A binder at this site had to cover exposed aromatic and aliphatic side chains while accommodating the histidines and polar backbone groups among them. The target was a ChsH2 C-terminal OB-fold domain-containing protein from Pseudomonadota, and the binder was a 118-residue nanobody. All structures and binding outcomes were computed predictions, not measurements.

Target sequence: MFEMTSVLPVHNAISEPWFDAINRDVLLLQRDPLTGSVQMYPRARVVGFPEREPEWIEASGRATLHSFTVVHRSVHREFSSLTPFVIALVDLEEGARMTSWIVDTPIENIRCDMALKLVFREIHSGLKMPCFVEA

Starting nanobody: QVQLVEYGGGSVQAGGYLRLSCVASGSGSLLIIMGWYRQAPGKERELVASITINGNAEYADSVKGRFTISRDNAKNTVYLQMNSLKPEDTAVYYCAALDFFNPEGLYWGQGTQVTVSS

In silico complex, binder last:
Amino acid sequence: MFEMTSVLPVHNAISEPWFDAINRDVLLLQRDPLTGSVQMYPRARVVGFPEREPEWIEASGRATLHSFTVVHRSVHREFSSLTPFVIALVDLEEGARMTSWIVDTPIENIRCDMALKLVFREIHSGLKMPCFVEA
Amino acid sequence: QVQLVEYGGGSVQAGGYLRLSCVASGSGSLLIIMGWYRQAPGKERELVASITINGNAEYADSVKGRFTISRDNAKNTVYLQMNSLKPEDTAVYYCAALDFFNPEGLYWGQGTQVTVSS
Repeated sequence: MFEMTSVLPVHNAISEPWFDAINRDVLLLQRDPLTGSVQMYPRARVVGFPEREPEWIEASGRATLHSFTVVHRSVHREFSSLTPFVIALVDLEEGARMTSWIVDTPIENIRCDMALKLVFREIHSGLKMPCFVEA
Repeated sequence: QVQLVEYGGGSVQAGGYLRLSCVASGSGSLLIIMGWYRQAPGKERELVASITINGNAEYADSVKGRFTISRDNAKNTVYLQMNSLKPEDTAVYYCAALDFFNPEGLYWGQGTQVTVSS
């Protein structure tokens, strides 16, 4: 069993706390405890400062749309039930940028700089992920 | 960017077993689904099994009860235990992964040959 062969902290599976929170409808971000800078990607260290560990904070769910691409056809349909869907770069209120999906929003309504709000959607059987809708 | 490397292919007689592994490397990715596809000569590539990052597995009907997919998130590795192998399981097996941050397509390995002789 893997846990018996490793004394590494389980939280070194960097994504695991992030996914655990998603199951509770919470998006975690990481913040530098010294400067307050926020980073999106789950990492072991503060970006640019390998001597410091980030702290987890909860995202408010408010964001704005930076840019997007509409995907009308997926060559990997077995991994996505959302067709067509929109891949988006979103600017979170907390100051981090993330790639996510816009769902449940008519494509004709999607505009750069629009207000977005966080939702959690099952994108594959048994897998819920953070997505965004028109606010 | 993500690279996938398959290990464990080979030749075995019918009724035998093999275990495939696929190691993912790369930074800035979140591999939310990993899986195995296979392609026999003259046939289309087909999904064999997939597993989500939270451990939910799905299987093609042709392999249910014989194949088991599992995943070690700490090592970014996915495994396929193939038991009770049949000649019709002969194919090139490809590892595939979906990155939540780049979901437009799957990452693919180069493939590993599995040959089951009667």

Residues were numbered sequentially along each chain, not by an antibody scheme. In the starting model, CDR1 placed L30 against target W18 and F19, and I33 against target F79 and H124. CDR2 lay along the target's H124 to L127 segment, while CDR3 reached target Y41, I87 and W101. Each mutant was made from and compared with the parent, the best design up to that point.

The paired mutations L30N and L106A were predicted to hurt binding severely and were discarded. In the parent, L30 had covered target W18 and F19, and L106 had covered target H76 and F79. The mutant could not be placed reliably on the target. Loss of nonpolar contact with these rings was a likely cause, although the two effects could not be separated.

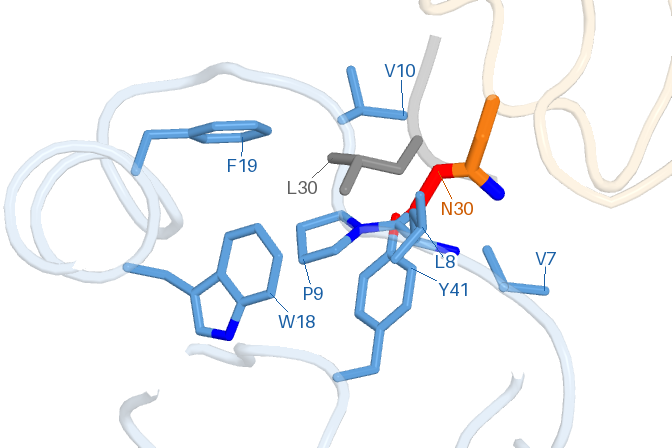
Binder mutation L30N near target W18, F19 and Y41, with the old side chain in gray, the new one in orange and target residues in blue. The close-ups each come from a single predicted structure, whose polar contacts are dashed; the text counts only contacts that most of the models share.

E58F with F101H weakened predicted binding, and the parent was retained. Binder F58 rested against target H124, which the glutamate had only grazed. Binder H101 kept the contacts with target Y41 and T99 and added a hydrogen bond to Y41. These gains may have been outweighed by packing lost elsewhere, on target F19, L127 and M129.

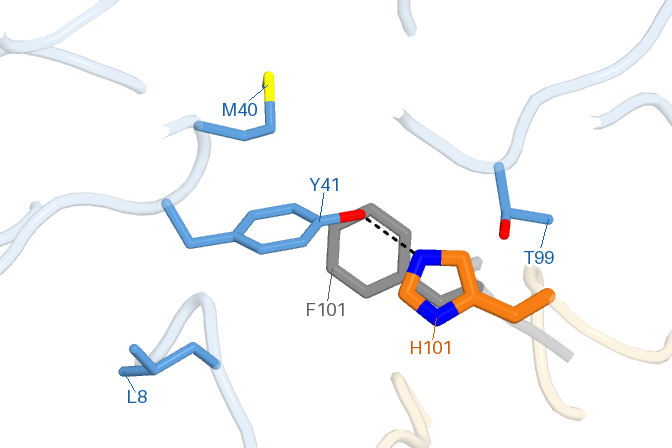
Binder mutation F101H with target M40, Y41 and T99.

With L98V and G105A, the modelled complex seemed more loosely bound, and neither mutation was kept. Binder L98 had contacted target F79, while G105 had just brushed target H76. Valine may have been too short, or alanine may have restricted the CDR3 backbone, but the mutant's placement was too uncertain to tell.

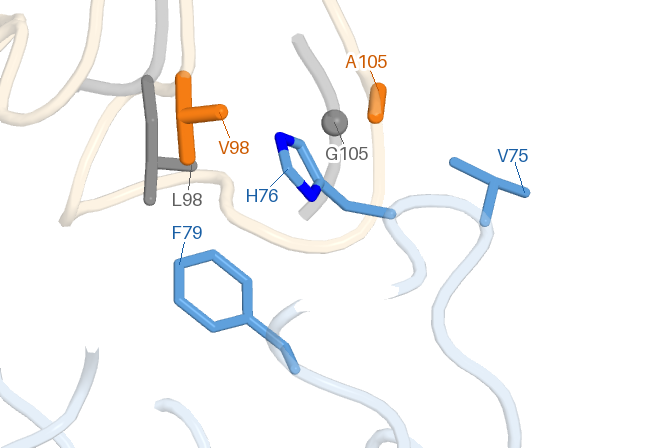
Binder mutations L98V and G105A with target V75, H76 and F79.

In the I33G and G105D mutant, the predicted association was weaker than in the parent, which was retained. Binder I33 had packed against target F79 and H124, whereas neither new residue held a consistent contact. The hydrogen bond from binder N56 to the target G126 backbone also disappeared. Removing the isoleucine plausibly left a gap beside the rings, though the added charge may have contributed.

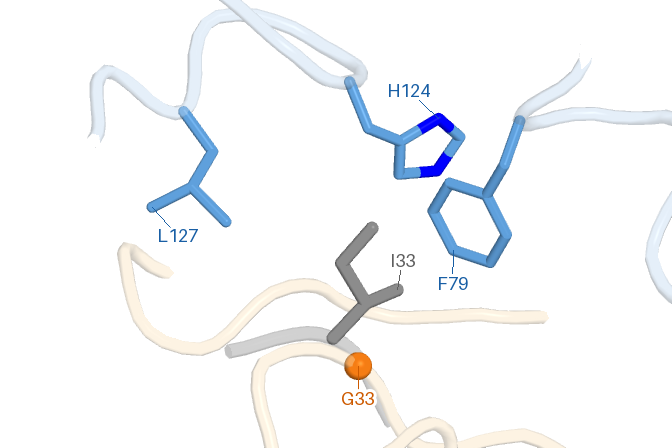
Binder mutation I33G with target F79, H124 and L127.

Introducing N54L into CDR2 increased predicted affinity, and this mutant became the parent. The asparagine had hydrogen-bonded to the backbone of target G126, whereas leucine lay against target H11, F19 and L127. Binder N56 also lost its bond to G126, but binder E58 gained one to target S125, and L47 and I53 made new contacts. Burying nonpolar surface here appeared to be worth more than the original backbone bonds.

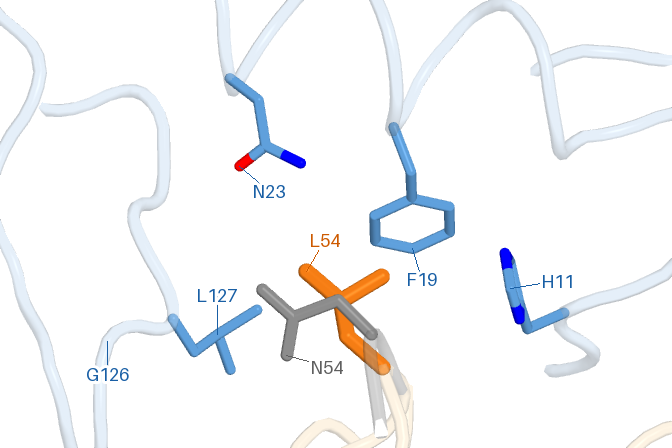
Binder mutation N54L with target H11, F19, G126 and L127.

Computationally, the binder carrying E58Q and F100R bound far less favorably than the parent and was dropped. Binder E58 had hydrogen-bonded to target H124 and S125, and F100 had sat against target S100, W101 and M129. No dependable binding geometry emerged. A charged arginine probably suited this largely nonpolar patch poorly, but its effect was not isolated.

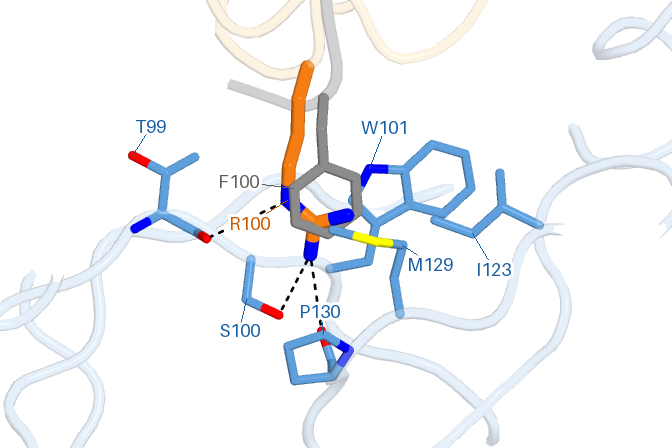
Binder mutation F100R with target S100, W101 and M129.

T52N with P103L seemed to help predicted binding, and both were carried forward. Binder N52 preserved the threonine's packing on target H124 and L127 and added hydrogen bonds to H124 and the S125 backbone. In CDR3, L103 kept the proline's contacts with target I87 and W101 and extended to T99, S100 and M129. Either the amide's polar fit or the leucine's longer reach across the strands could have accounted for the gain.

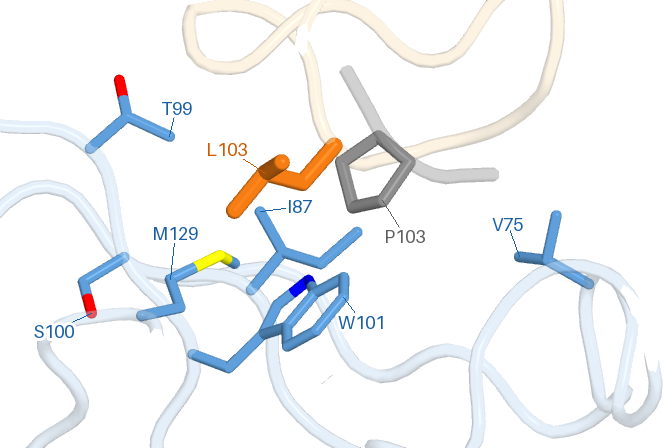
Binder mutation P103L with target I87, T99, S100, W101 and M129.

L30T greatly weakened predicted binding and was not kept. In this parent, L30 lay against target P9 and Y41, whereas threonine only skimmed target S6. Contacts from binder N76 to target L8 and from binder F100 to target M40 were also lost. This single mutation suggested that position 30 needed a longer, nonpolar side chain.

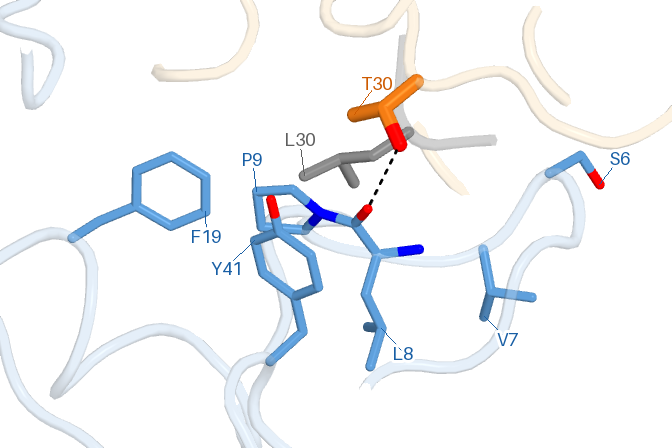
Binder mutation L30T with target S6, P9 and Y41.

With I33R, the modelled complex seemed much more loosely bound, and the parent stood. The isoleucine had fitted against target F79 and H124, and the mutant had no well-defined position on the target. Arginine was probably too long and too costly to desolvate in that space.

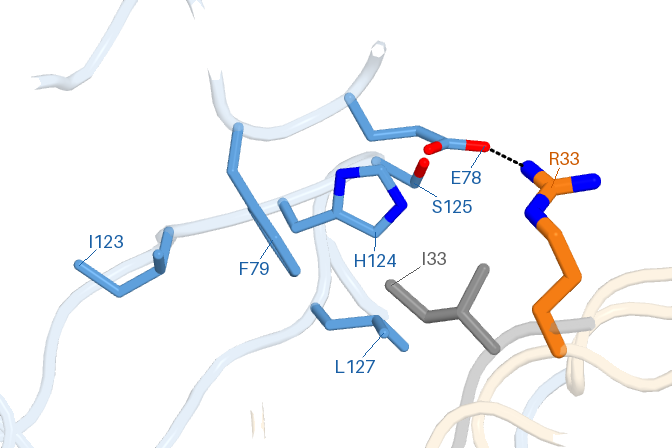
Binder mutation I33R with target E78, F79 and H124.

In the S29L mutant, predicted binding was about as strong as in the parent, so serine was retained. It had made only marginal contact with target L8 and P9, and leucine found no lasting partner. Binder L98 gained contact with target H76, while contacts with target L8, P9 and H11 were lost elsewhere. Position 29 appeared peripheral, with little for added hydrophobic bulk to cover.

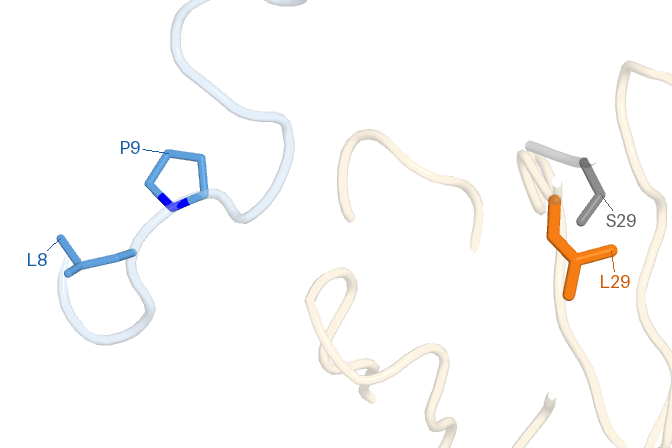
Binder mutation S29L with target L8 and P9.

Introducing L54F decreased predicted affinity, and leucine was kept. Phenylalanine touched the same target residues, H11, F19 and L127, and binder L30 gained contact with F19, so the contacts did not explain the decline. The larger, flat ring may simply have fitted less well.

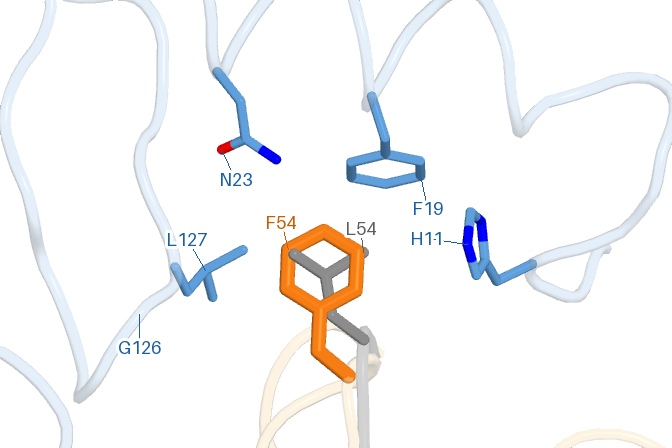
Binder mutation L54F with target H11, F19 and L127.

The binder carrying I53Q was computed to bind far less favorably than the parent and was discarded. Isoleucine had contacted target H11 and F19, while glutamine met V10, F19 and L127 as the nanobody shifted on the target. Framework residues Y37 and L47 both came away from target F79. A polar amide at this CDR2 position thus seemed to disturb packing well beyond its own neighbors.

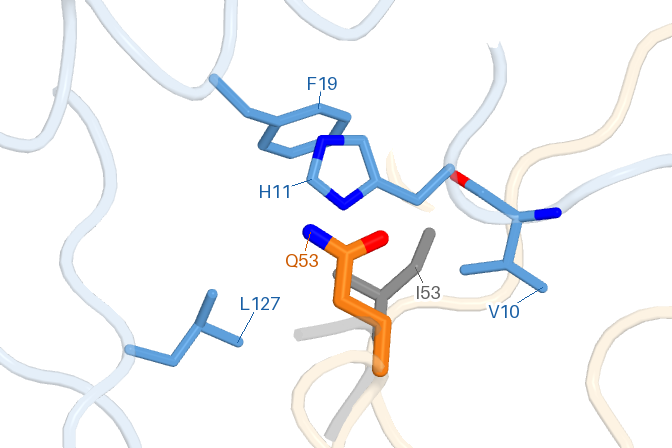
Binder mutation I53Q with target V10, H11, F19 and L127.

S29T with N52D seemed to hurt predicted binding, and neither was adopted. Binder T29 made no persistent contact. D52 kept the hydrogen bond to target H124 and the packing on H124 and L127, but lost the bond to the S125 backbone. Aspartate lacks the amide donor of asparagine, which could explain that loss, although other contacts also rearranged and S29T was not tested alone.

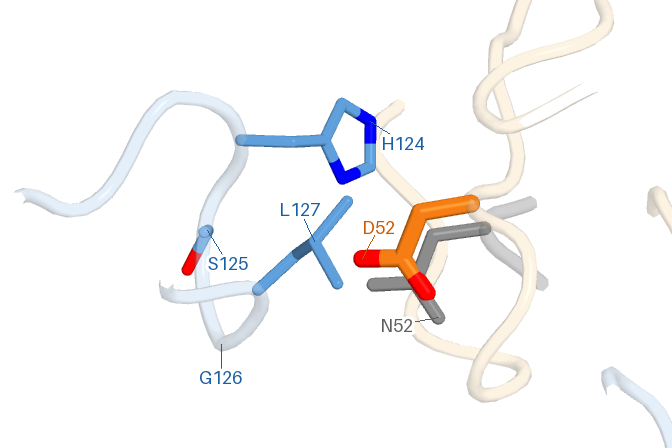
Binder mutation N52D with target H124, S125 and L127.

I33L with L103I sharply weakened predicted binding, leaving the parent in place. Binder L33 still met target F79 and H124. Binder I103, however, touched target I87 and L89 and no longer reached T99, S100, W101 or M129. The nanobody moved, and its L54 left target H11 and F19. Branching close to the backbone may have been unsuitable at position 103, though a contribution from I33L could not be excluded.

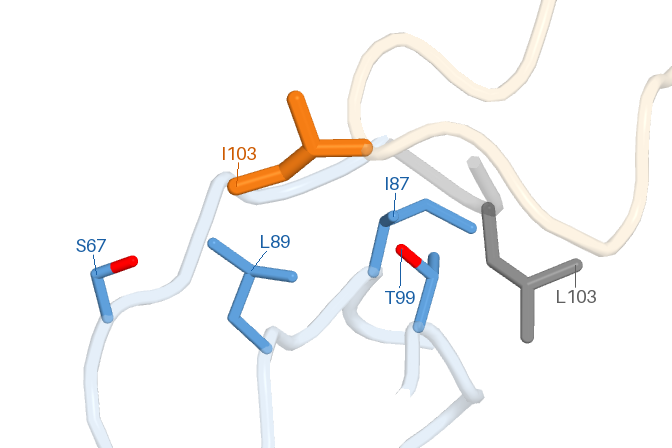
Binder mutation L103I with target I87, L89 and T99, the old binder superimposed on the new pose.

With L30M and F101R, the modelled complex seemed more tightly bound, and this mutant became the parent. Where L30 had touched target P9 and Y41, methionine lay against W18, F19 and Y41, an aromatic cluster plausibly suited to its flexible, polarizable side chain. Binder R101 maintained contact with target Y41. Elsewhere, binder I32 gained target F19 and binder F100 gained target Y41 and M98, while binder L54 lost target H11 and F19. Neither mutation could be credited alone.

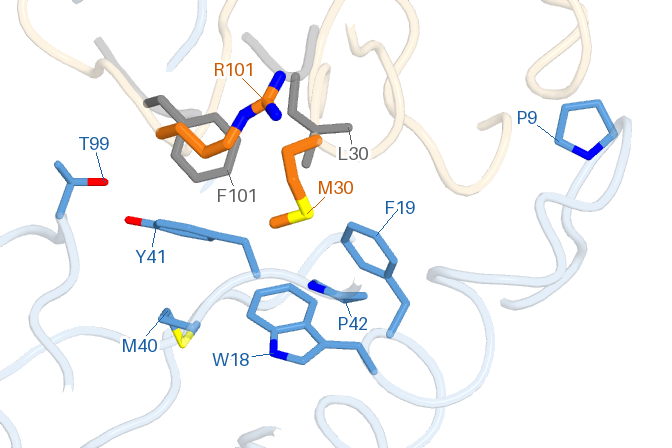
Binder mutations L30M and F101R with target P9, W18, F19 and Y41.

In the S29R and N52Y mutant, the predicted association was far weaker than in the parent, and both mutations were rejected. Binder S29 had only grazed the target near F19, whereas N52 had hydrogen-bonded to target H124 and the S125 backbone. The mutant gave no trustworthy arrangement. Tyrosine may have crowded this polar site, though the arginine could also have interfered.

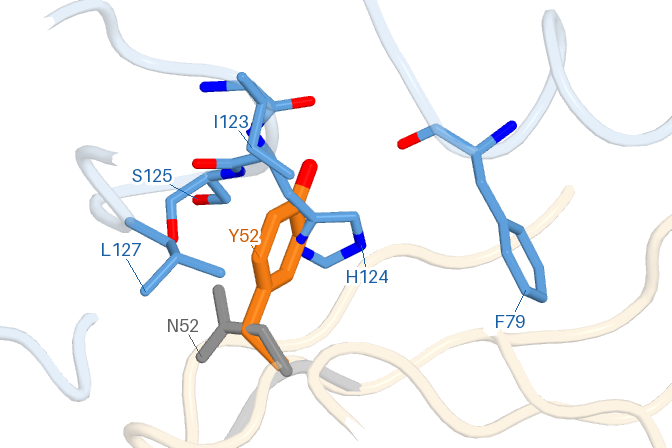
Binder mutation N52Y with target H124, S125 and L127, the mutant superimposed on the parent's pose.

Introducing N56F greatly decreased predicted affinity, and the parent was retained. The asparagine had rested on target S125 and hydrogen-bonded to its backbone, and the mutant could not be positioned with confidence. A phenyl ring cannot form that side-chain bond and may have been too bulky beside the target loop.

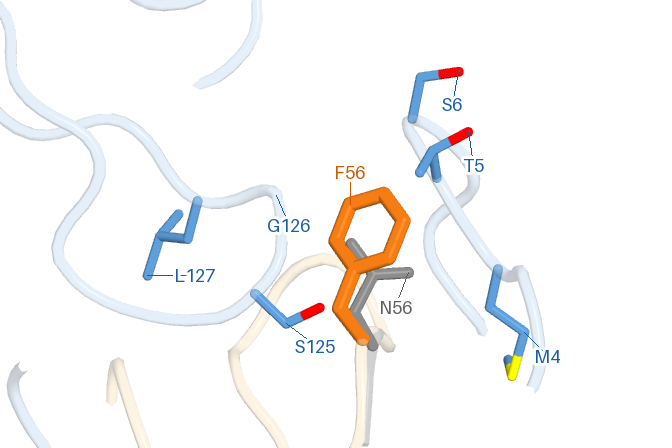
Binder mutation N56F with target S125, G126 and L127, the mutant superimposed on the parent's pose.

The best design overall carried L30M, T52N, N54L, F101R and P103L. It was predicted to bind far better than the starting nanobody, and its interface was modelled with confidence.

Final sequence: QVQLVEYGGGSVQAGGYLRLSCVASGSGSMLIIMGWYRQAPGKERELVASINILGNAEYADSVKGRFTISRDNAKNTVYLQMNSLKPEDTAVYYCAALDFRNLEGLYWGQGTQVTVSS

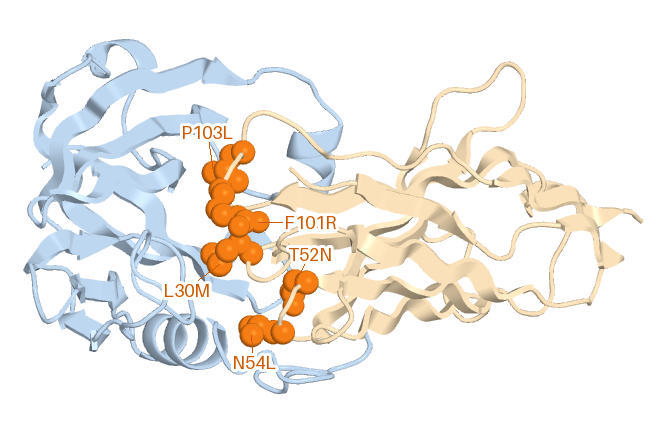
The whole final complex, with the target in pale blue, the binder in pale orange and side chains that differ from the start as orange spheres.

Taken together, the predictions favored closely fitted nonpolar side chains over the target's aromatic and aliphatic patches. These included methionine or leucine at binder position 30 near target W18, F19 and Y41, isoleucine at 53 on target F19, and leucine at 54 on target L127. Binder I33, Y37, L47, L98 and L106 surrounded target F79. Binder F100 and L103 covered the strands around target W101, while position 101 accepted arginine against target Y41 when paired with M30. Along target H124 and S125, the predictions instead favored hydrogen-bonding side chains, with asparagine at binder positions 52 and 56 and glutamate at 58.

The clearest things to avoid, each shown by a single mutation, were a short polar residue at binder position 30, arginine at 33, glutamine at 53, and phenylalanine at 54 or 56. Paired mutations argued less directly against aspartate or tyrosine at 52, arginine at 100, isoleucine at 103, and shorter side chains around target F79. Added hydrophobicity appeared to improve predicted binding only where the side chain's shape matched a nonpolar surface within reach.